A tryptophan stood out from a helix of the target, an HD domain-containing protein from the TACK group of archaea, with phenylalanines, leucines and charged residues nearby. Against this surface lay a two-helix minibinder of 65 residues. All structures and effects on binding described here were computed, not measured, and may be mistaken.

Target sequence, possibly one domain of the protein: MDFNDIVRVVESKVLDIYNSCRGNYPSSHDFLHVKRVLNNALTIAENIGVSDYDKFLLTLACLLHDISIPLYGVKEDHAYKSAEYARYFLLDCGLNLNDIEIICNAIREHSWSSKVKSNNLISMVLQDADRLDALGIIGFARMIIYGEFSDRILYFEPEFTPRFRSIDDSNYTLDHVFSKLIHIPESMNTEFAKNIAFKRLSNLLWVVKLLEFEVKGYF

Starting binder: MSREKFEKFDEELAELYEKFRKKMDKVQDEMDDDDDDDDDDLEELLLDAYEFFDEDFKELVKKYR

Predicted structure:
């Protein structure tokens, strides 16, 4: 089975799982997110000169990186559980053990909360690709969807920007911009992705500023 | 709002957006040039950039209200 055949089998299985589990996850964490992460990853990989073989491993890591979410819901250990599923599935696809370990390590390490600085190329590119999808206008949309899924209030009315109060994004959706999203560009592993991340953050902050002015009645 | 007034508002808003993008480019340049101790200050730089044009924005809205 060549690389393209393996990728088609994995993508078909991942899509089937998302479709079978529709309703178990918010659209902020759906299969379209997985496809955007893959697109981001291949763009980064092309720019930094990643080999075709490593692009193959990266593609599989991207497709499988969130697979525990449709299966088990959005949970803290989703990266670990996704890596465990990927191990068994890729063994059944006939991949060699070294490749499987590279893919599973990348999946295991992709969680933002771990803040693991990776030396593995596949892991570095997956982390960058996944983090990019939290920024830009798409990142804004994903934040709103997840805030509603989590029963959060949209914003803190007395003080929109948390300059003189504590940030509280467990209760206020838009505090997430200031608690996490503004820090993402500094977390990037590649200079190419960092540059994209900063452009996306700029667009995100502009949209949030327009929203703030609407909320305050200036528009 | 007349068609002409709306077009002028759009042009000035686009100019403000470009100024904001340039401000963010400067924040990025400071991040890329840091020698370690700027990590604590990066958040403040981003918040300052986010608020930097607030008065210009308010004036623009008043002009075309």
């Amino acid at each position: 089975m060549d690389f393209n055949d393996i990728v088609r089998v994995v993508e078909s299985k991942v899509l089937d799982i998302y479709n079978s589990c529709r309703g178990n996850y918010p659209s902020s964490h759906d299969f379209l997110h997985v496809k955007r992460v893959l697109n981001n990853a291949l763009t980064i990989a092309e720019n930094i000169g990643v080999s075709d073989y490593d692009k193959f491993l990266l593609t599989l890591a991207c497709l499988l990186h969130d697979i525990s979410i449709p299966l088990y819901g959005v949970k803290e250990d989703h990266a670990y559980k996704s890596a465990e599923y990927a191990r068994y599935f890729l063994l059944d696809c006939g991949l060699n053990l070294n490749d499987i370990e590279i893919i599973c390590n990348a999946i295991r390490e992709h969680s933002w909360s771990s803040k693991v600085k990776s030396n593995n190329l596949i892991s570095m590119v997956l982390q960058d690709a996944d983090r990019l999808d939290a920024l830009g206008i798409i990142g804004f949309a994903r934040m709103i969807i997840y805030g509603e899924f989590s029963d959060r209030i949209l914003y803190f009315e007395p003080e929109f920007t948390p300059r003189f109060r504590s940030i509280d994004d467990s209760n206020y959706t838009l505090d997430h911009v200031f608690s996490k999203l503004i820090h993402i560009p500094e977390s990037m592993n590649t200079e190419f992705a960092k540059n994209i991340a900063f452009k996306r953050l700029s667009n995100l902050l502009w949209v949030v500023k327009l929203l703030e002015f609407e909320v305050k009645g200036y528009f | 709002m007349s068609r002409e007034k709306f077009e002028k508002f759009d042009e000035e808003l686009a100019e403000l957006y470009e100024k904001f993008r340039k401000k963010m480019d400067k924040v990025q340049d400071e991040m890329d040039d840091d020698d370690d101790d700027d990590d604590d200050d990066l958040e403040e730089l981003l918040l300052d950039a986010y608020e930097f044009f607030d008065e210009d924005f308010k004036e623009l809205v008043k002009k075309y209200r």

The tryptophan was W206. Below, residues numbered up to 65 belong to the binder and higher numbers to the target. Each variant carried one mutation and was compared with the baseline, the best design up to that point.

## Variant 1

Q to G at position 28 was strongly disfavored by the calculation. On the first helix, Q28 had hydrogen-bonded to the target's N195 and rested on F198. With glycine, the binder could not be placed reliably. Glycine offers no side chain for packing and tends to loosen helices, either of which may have mattered.

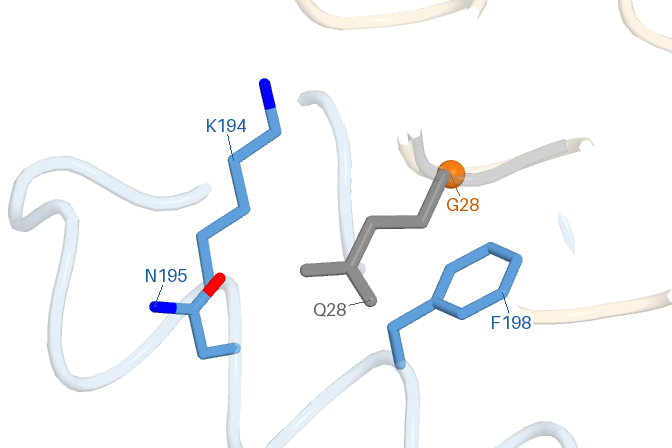
Q to G at position 28 near K194, N195 and F198, with the old side chain gray, the new residue orange and the target's residues blue. Throughout, dashed lines are the polar contacts of just the one model drawn; the description keeps to bonds found in a majority of the models.

## Variant 2

Changing K to M at position 58 left predicted binding about the same, and the baseline stood. Both residues packed from the second helix against F213 and Y218, suggesting that these rings used lysine's hydrocarbon stem more than its charge.

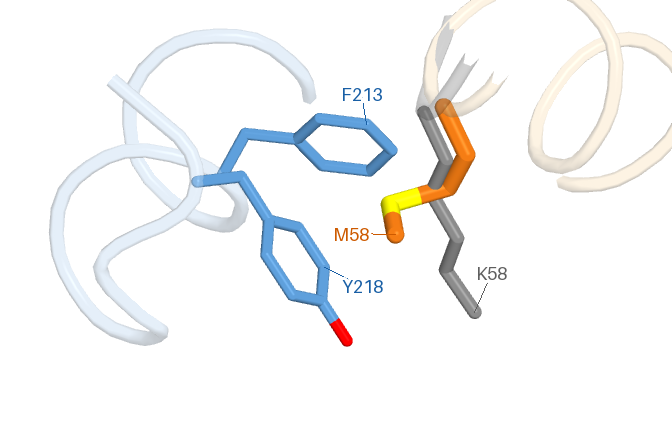
K to M at position 58, with the target's F213 and Y218.

## Variant 3

The calculation was indifferent to D to N at position 32. On the first helix, D32 had sat near the like-charged E191, whereas neutral asparagine hydrogen-bonded to K194. The tidier electrostatics brought no clear gain, and aspartate stayed.

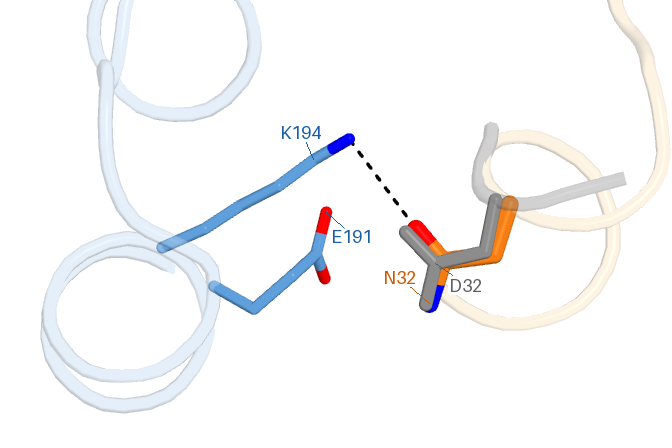
D to N at position 32, beside the target's E191 and K194.

## Variant 4

Y to I at position 17 was predicted to diminish binding. Y17, on the first helix, had packed on W206 and hydrogen-bonded to N203. The isoleucine variant had no dependable pose. Its side chain, nonpolar and branched near the backbone, may have suited this partly polar spot poorly.

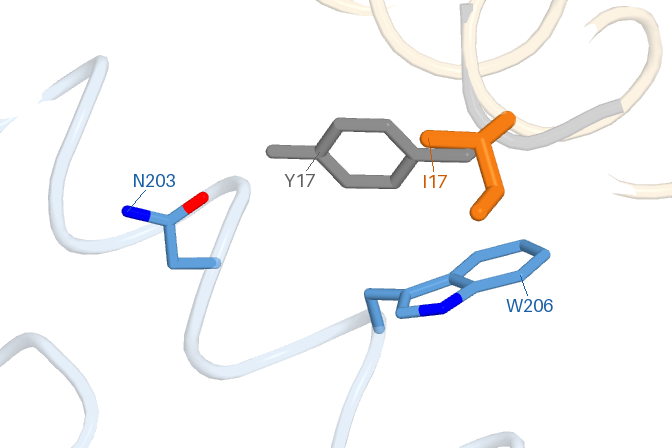
Y to I at position 17, with the target's N203 and W206.

## Variant 5

The calculation disfavored E to Q at position 51. From the second helix, E51 had lain against R163 in a target loop and formed a salt bridge with it. Glutamine left the binder's placement uncertain. Since it has nearly the same shape, the missing charge was the likely cause.

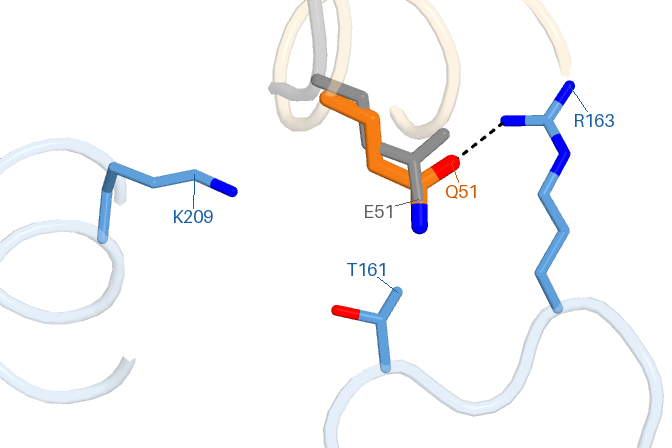
E to Q at position 51, near the target's T161, R163 and K209.

## Variant 6

E to K at position 43 was predicted to boost binding and became the baseline. E43, early in the second helix, had packed on H183. Lysine instead reached a target loop, hydrogen-bonding to the backbone of P162 and lying against I167.

Nearby, the binder's D39 and L42 settled on H183, L42 also met I182, and D39 no longer sat near the like-charged E186. These gains apparently outweighed lost packing of M31 on K194 and Y50 on F178.

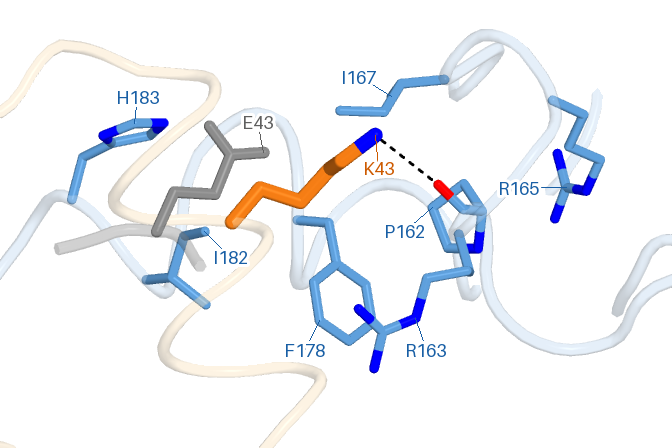
E to K at position 43, among the target's P162, I167, I182 and H183.

## Variant 7

F to M at position 57 made little predicted difference and was not kept. F57, on the second helix, had packed among W206, K209, L210, F213 and F219. Methionine retained the three aromatic partners, while the binder's L16 lost touch with W206. A ring seemed dispensable here.

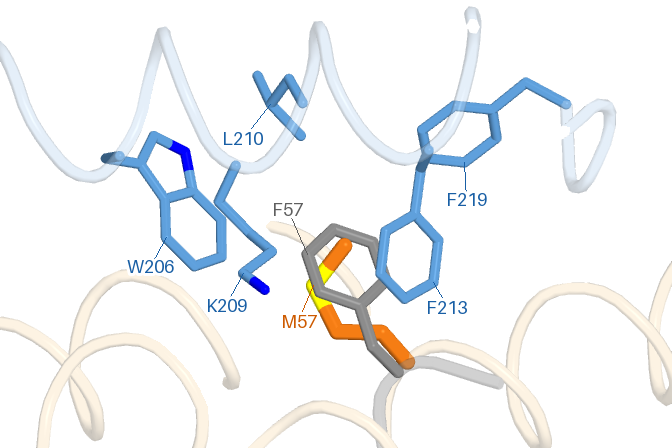
F to M at position 57, with the target's W206, K209, L210, F213 and F219.

## Variant 8

A large drop in binding was predicted for D to W at position 54. D54 had formed a salt bridge from the second helix to K209, and the tryptophan variant gave no trustworthy pose. Lost charge and added bulk were both plausible causes.

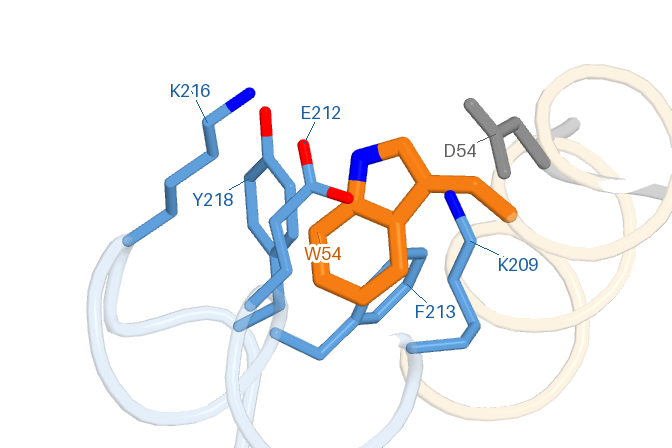
D to W at position 54, laid onto the earlier design's pose near the target's K209, E212 and F213.

## Variant 9

The calculation strongly disfavored F to I at position 20. F20 had stretched from the first helix across S202, L205 and W206. With isoleucine, no convincing arrangement emerged. The shorter, branched side chain probably could not cover the surface that the flat ring had.

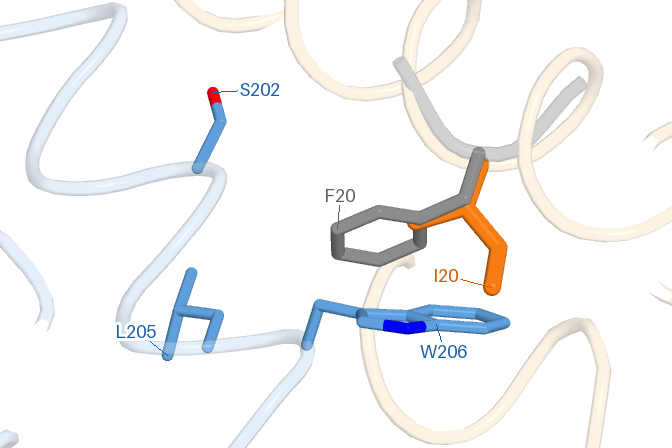
F to I at position 20, laid onto the earlier design's pose by the target's S202, L205 and W206.

## Variant 10

V to A at position 61 was favored by the calculation and carried forward. Near the end of the second helix, both residues packed on Y218 and F219, so the contacts did not explain the gain. Alanine's greater preference for helices may have helped.

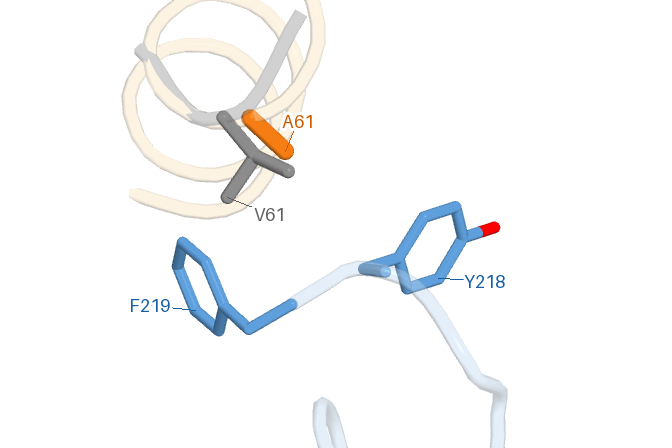
V to A at position 61, against the target's Y218 and F219.

## Variant 11

Predicted binding diminished with D to R at position 48. On the second helix, D48 had formed a salt bridge with R163, which the new, like-charged arginine only grazed. The binder's K43 also lost its bond to P162, and L47 its packing on T161. New contacts elsewhere, including a hydrogen bond from R21 to N203, apparently did not compensate.

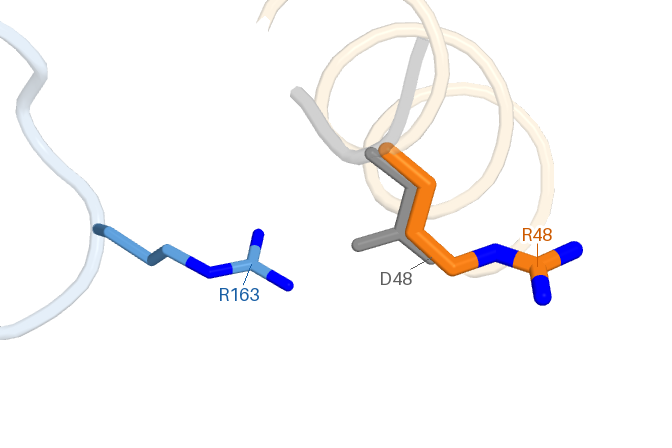
D to R at position 48, facing the target's R163.

## Variant 12

The calculation favored Y to Q at position 17, which joined the baseline. Glutamine kept the packing on W206 but gave up the hydrogen bond to N203, so the contacts alone did not account for the gain. Given the earlier isoleucine result, a flexible, polar, helix-friendly residue seemed to suit this spot.

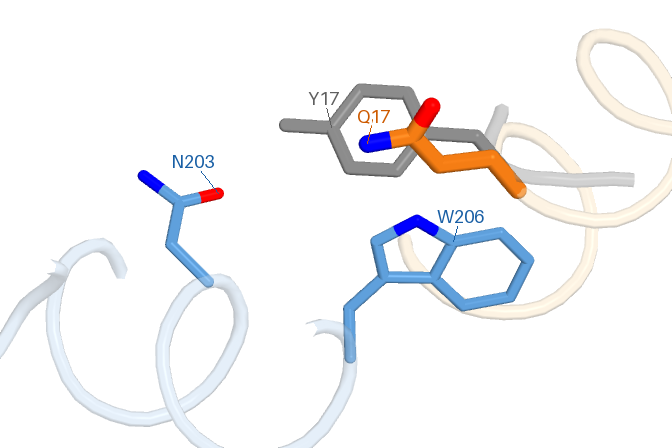
Y to Q at position 17, near the target's N203 and W206.

## Variant 13

D to K at position 32 was neutral in the calculation and was set aside. In this baseline, D32 formed a salt bridge with K194. Lysine paired with E191 instead, and the binder's D54 gained contact with F213. Having target partners of both signs may explain why position 32 tolerated negative, neutral and positive residues.

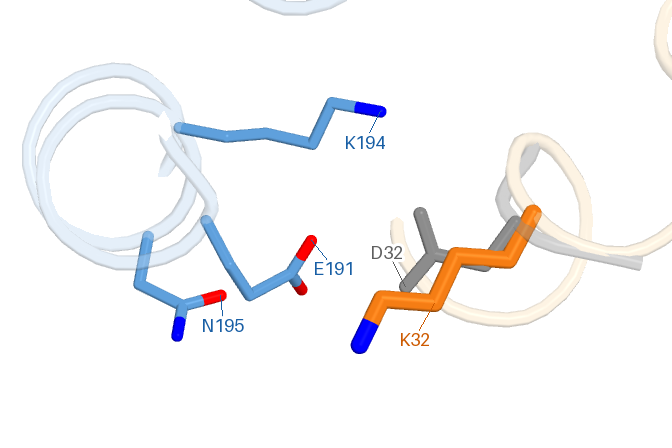
D to K at position 32, with the target's E191, K194 and N195.

## Variant 14

Predicted binding hardly moved with F to L at position 53, and phenylalanine remained. F53, on the second helix, had made no consistent contact with the target, and leucine merely brushed W206. Neither seemed to contribute much to the interface.

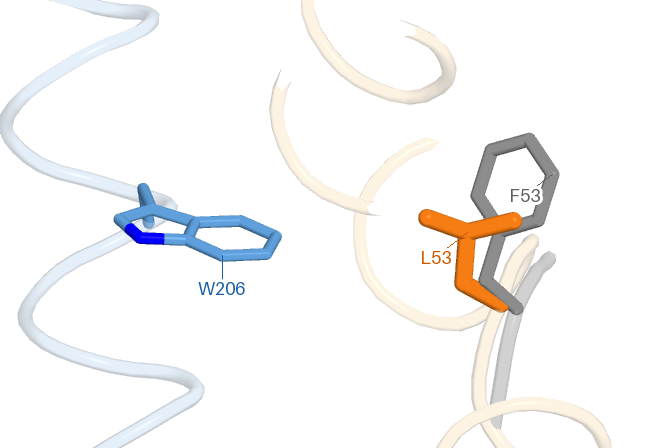
F to L at position 53, near the target's W206.

## Variant 15

D to M at position 54 was predicted to diminish binding sharply. The acid that had paired with K209 was gone, and the binder's position became uncertain. Because flexible methionine fared as poorly as bulky tryptophan, the lost salt bridge was a likelier explanation than crowding alone.

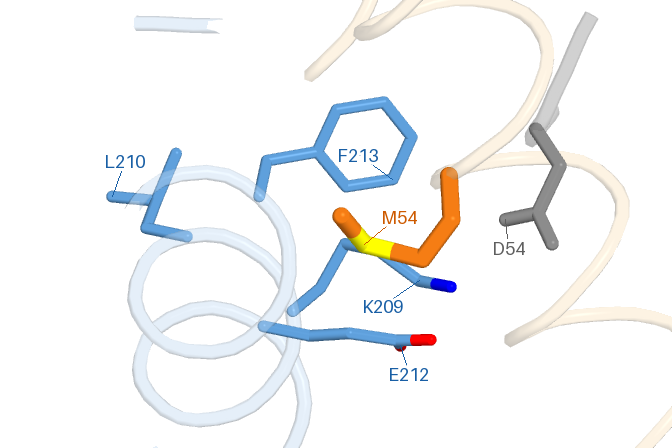
D to M at position 54, laid onto the earlier design's pose near the target's K209, L210 and F213.

## Variant 16

Q to A at position 28 was neither favored nor disfavored, so glutamine stayed. Alanine lost the hydrogen bond to N195 but still packed on F198. Although the baseline had changed since the glycine variant, this suggested that glycine's cost came from helix flexibility or lost packing rather than from that bond.

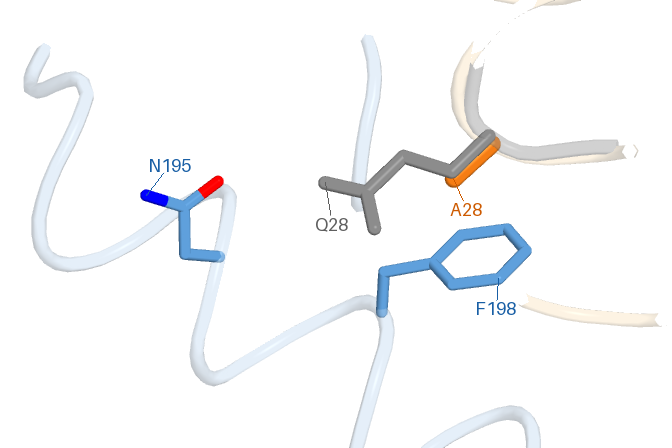
Q to A at position 28, with the target's N195 and F198.

## Variant 17

A boost in binding was predicted for F to L at position 57, and the mutation was kept. Leucine held phenylalanine's contacts with K209, F213 and F219 but no longer touched W206. The binder's L13 now reached L210 and F219, and D54 packed on F213. The more compact residue may have let its neighbors settle closer.

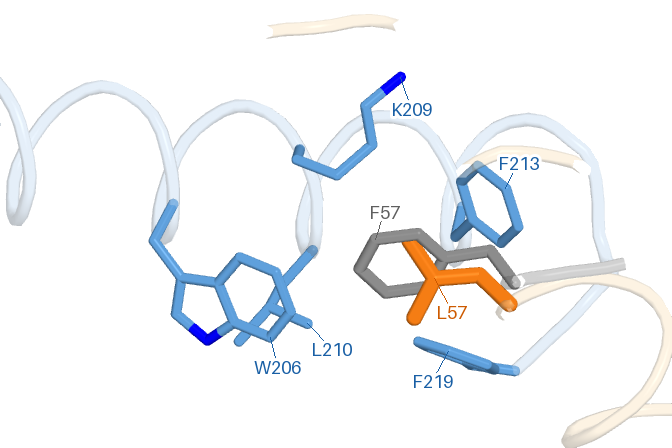
F to L at position 57, among the target's W206, K209, L210, F213 and F219.

## Variant 18

L to M at position 57 left the prediction essentially unchanged, and leucine was retained. Methionine kept the same partners and added W206, while the binder's D37 no longer lay near the like-charged E186. Neither difference brought a clear gain, consistent with a patch that accepted several hydrophobic shapes.

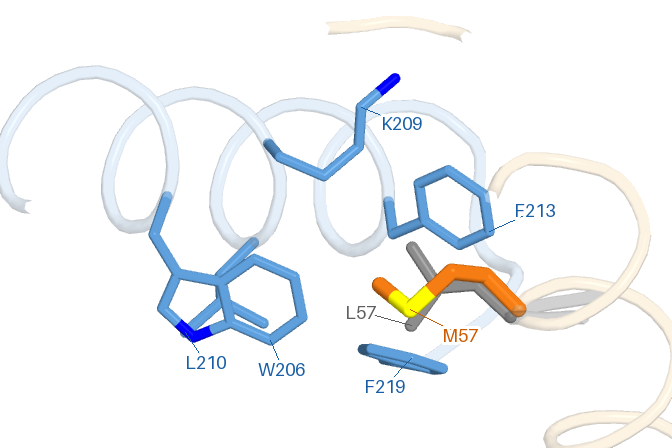
L to M at position 57, with the target's W206, K209, F213 and F219.

## What the predictions favored

The best design combined Y to Q at position 17, E to K at position 43, F to L at position 57 and V to A at position 61. Its interface was modelled with confidence, and it was strongly favored over the start.

Final binder: MSREKFEKFDEELAELQEKFRKKMDKVQDEMDDDDDDDDDDLKELLLDAYEFFDEDLKELAKKYR

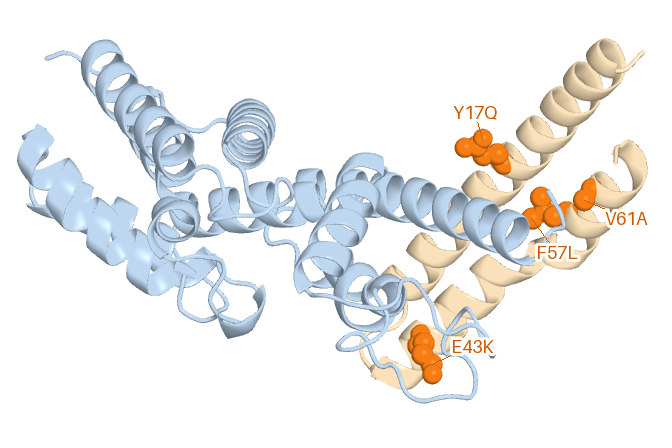
The final complex, with the target pale blue, the binder pale orange and the side chains that differ from the start as orange spheres.

The predictions favored a hydrophobic center flanked by matched charges. The center called for the ring of F20 over S202, L205 and W206, and a medium-sized nonpolar residue such as leucine at 57 against F213 and F219. The binder's L13, M24, L47 and Y50 also packed on the target, but were never varied.

The target's positive residues called for acids: D48 and E51 for R163, and D54 for K209. Lysine was preferred at 43, where it reached the backbone of P162, glutamine at 17 beside W206, and small alanine at 61 against Y218 and F219. Positions 32, 53 and 58 tolerated the substitutions tried, and 28 accepted alanine. The calculations argued against glycine at 28, isoleucine at 17 or 20, and removing or reversing the negative charges facing R163 and K209.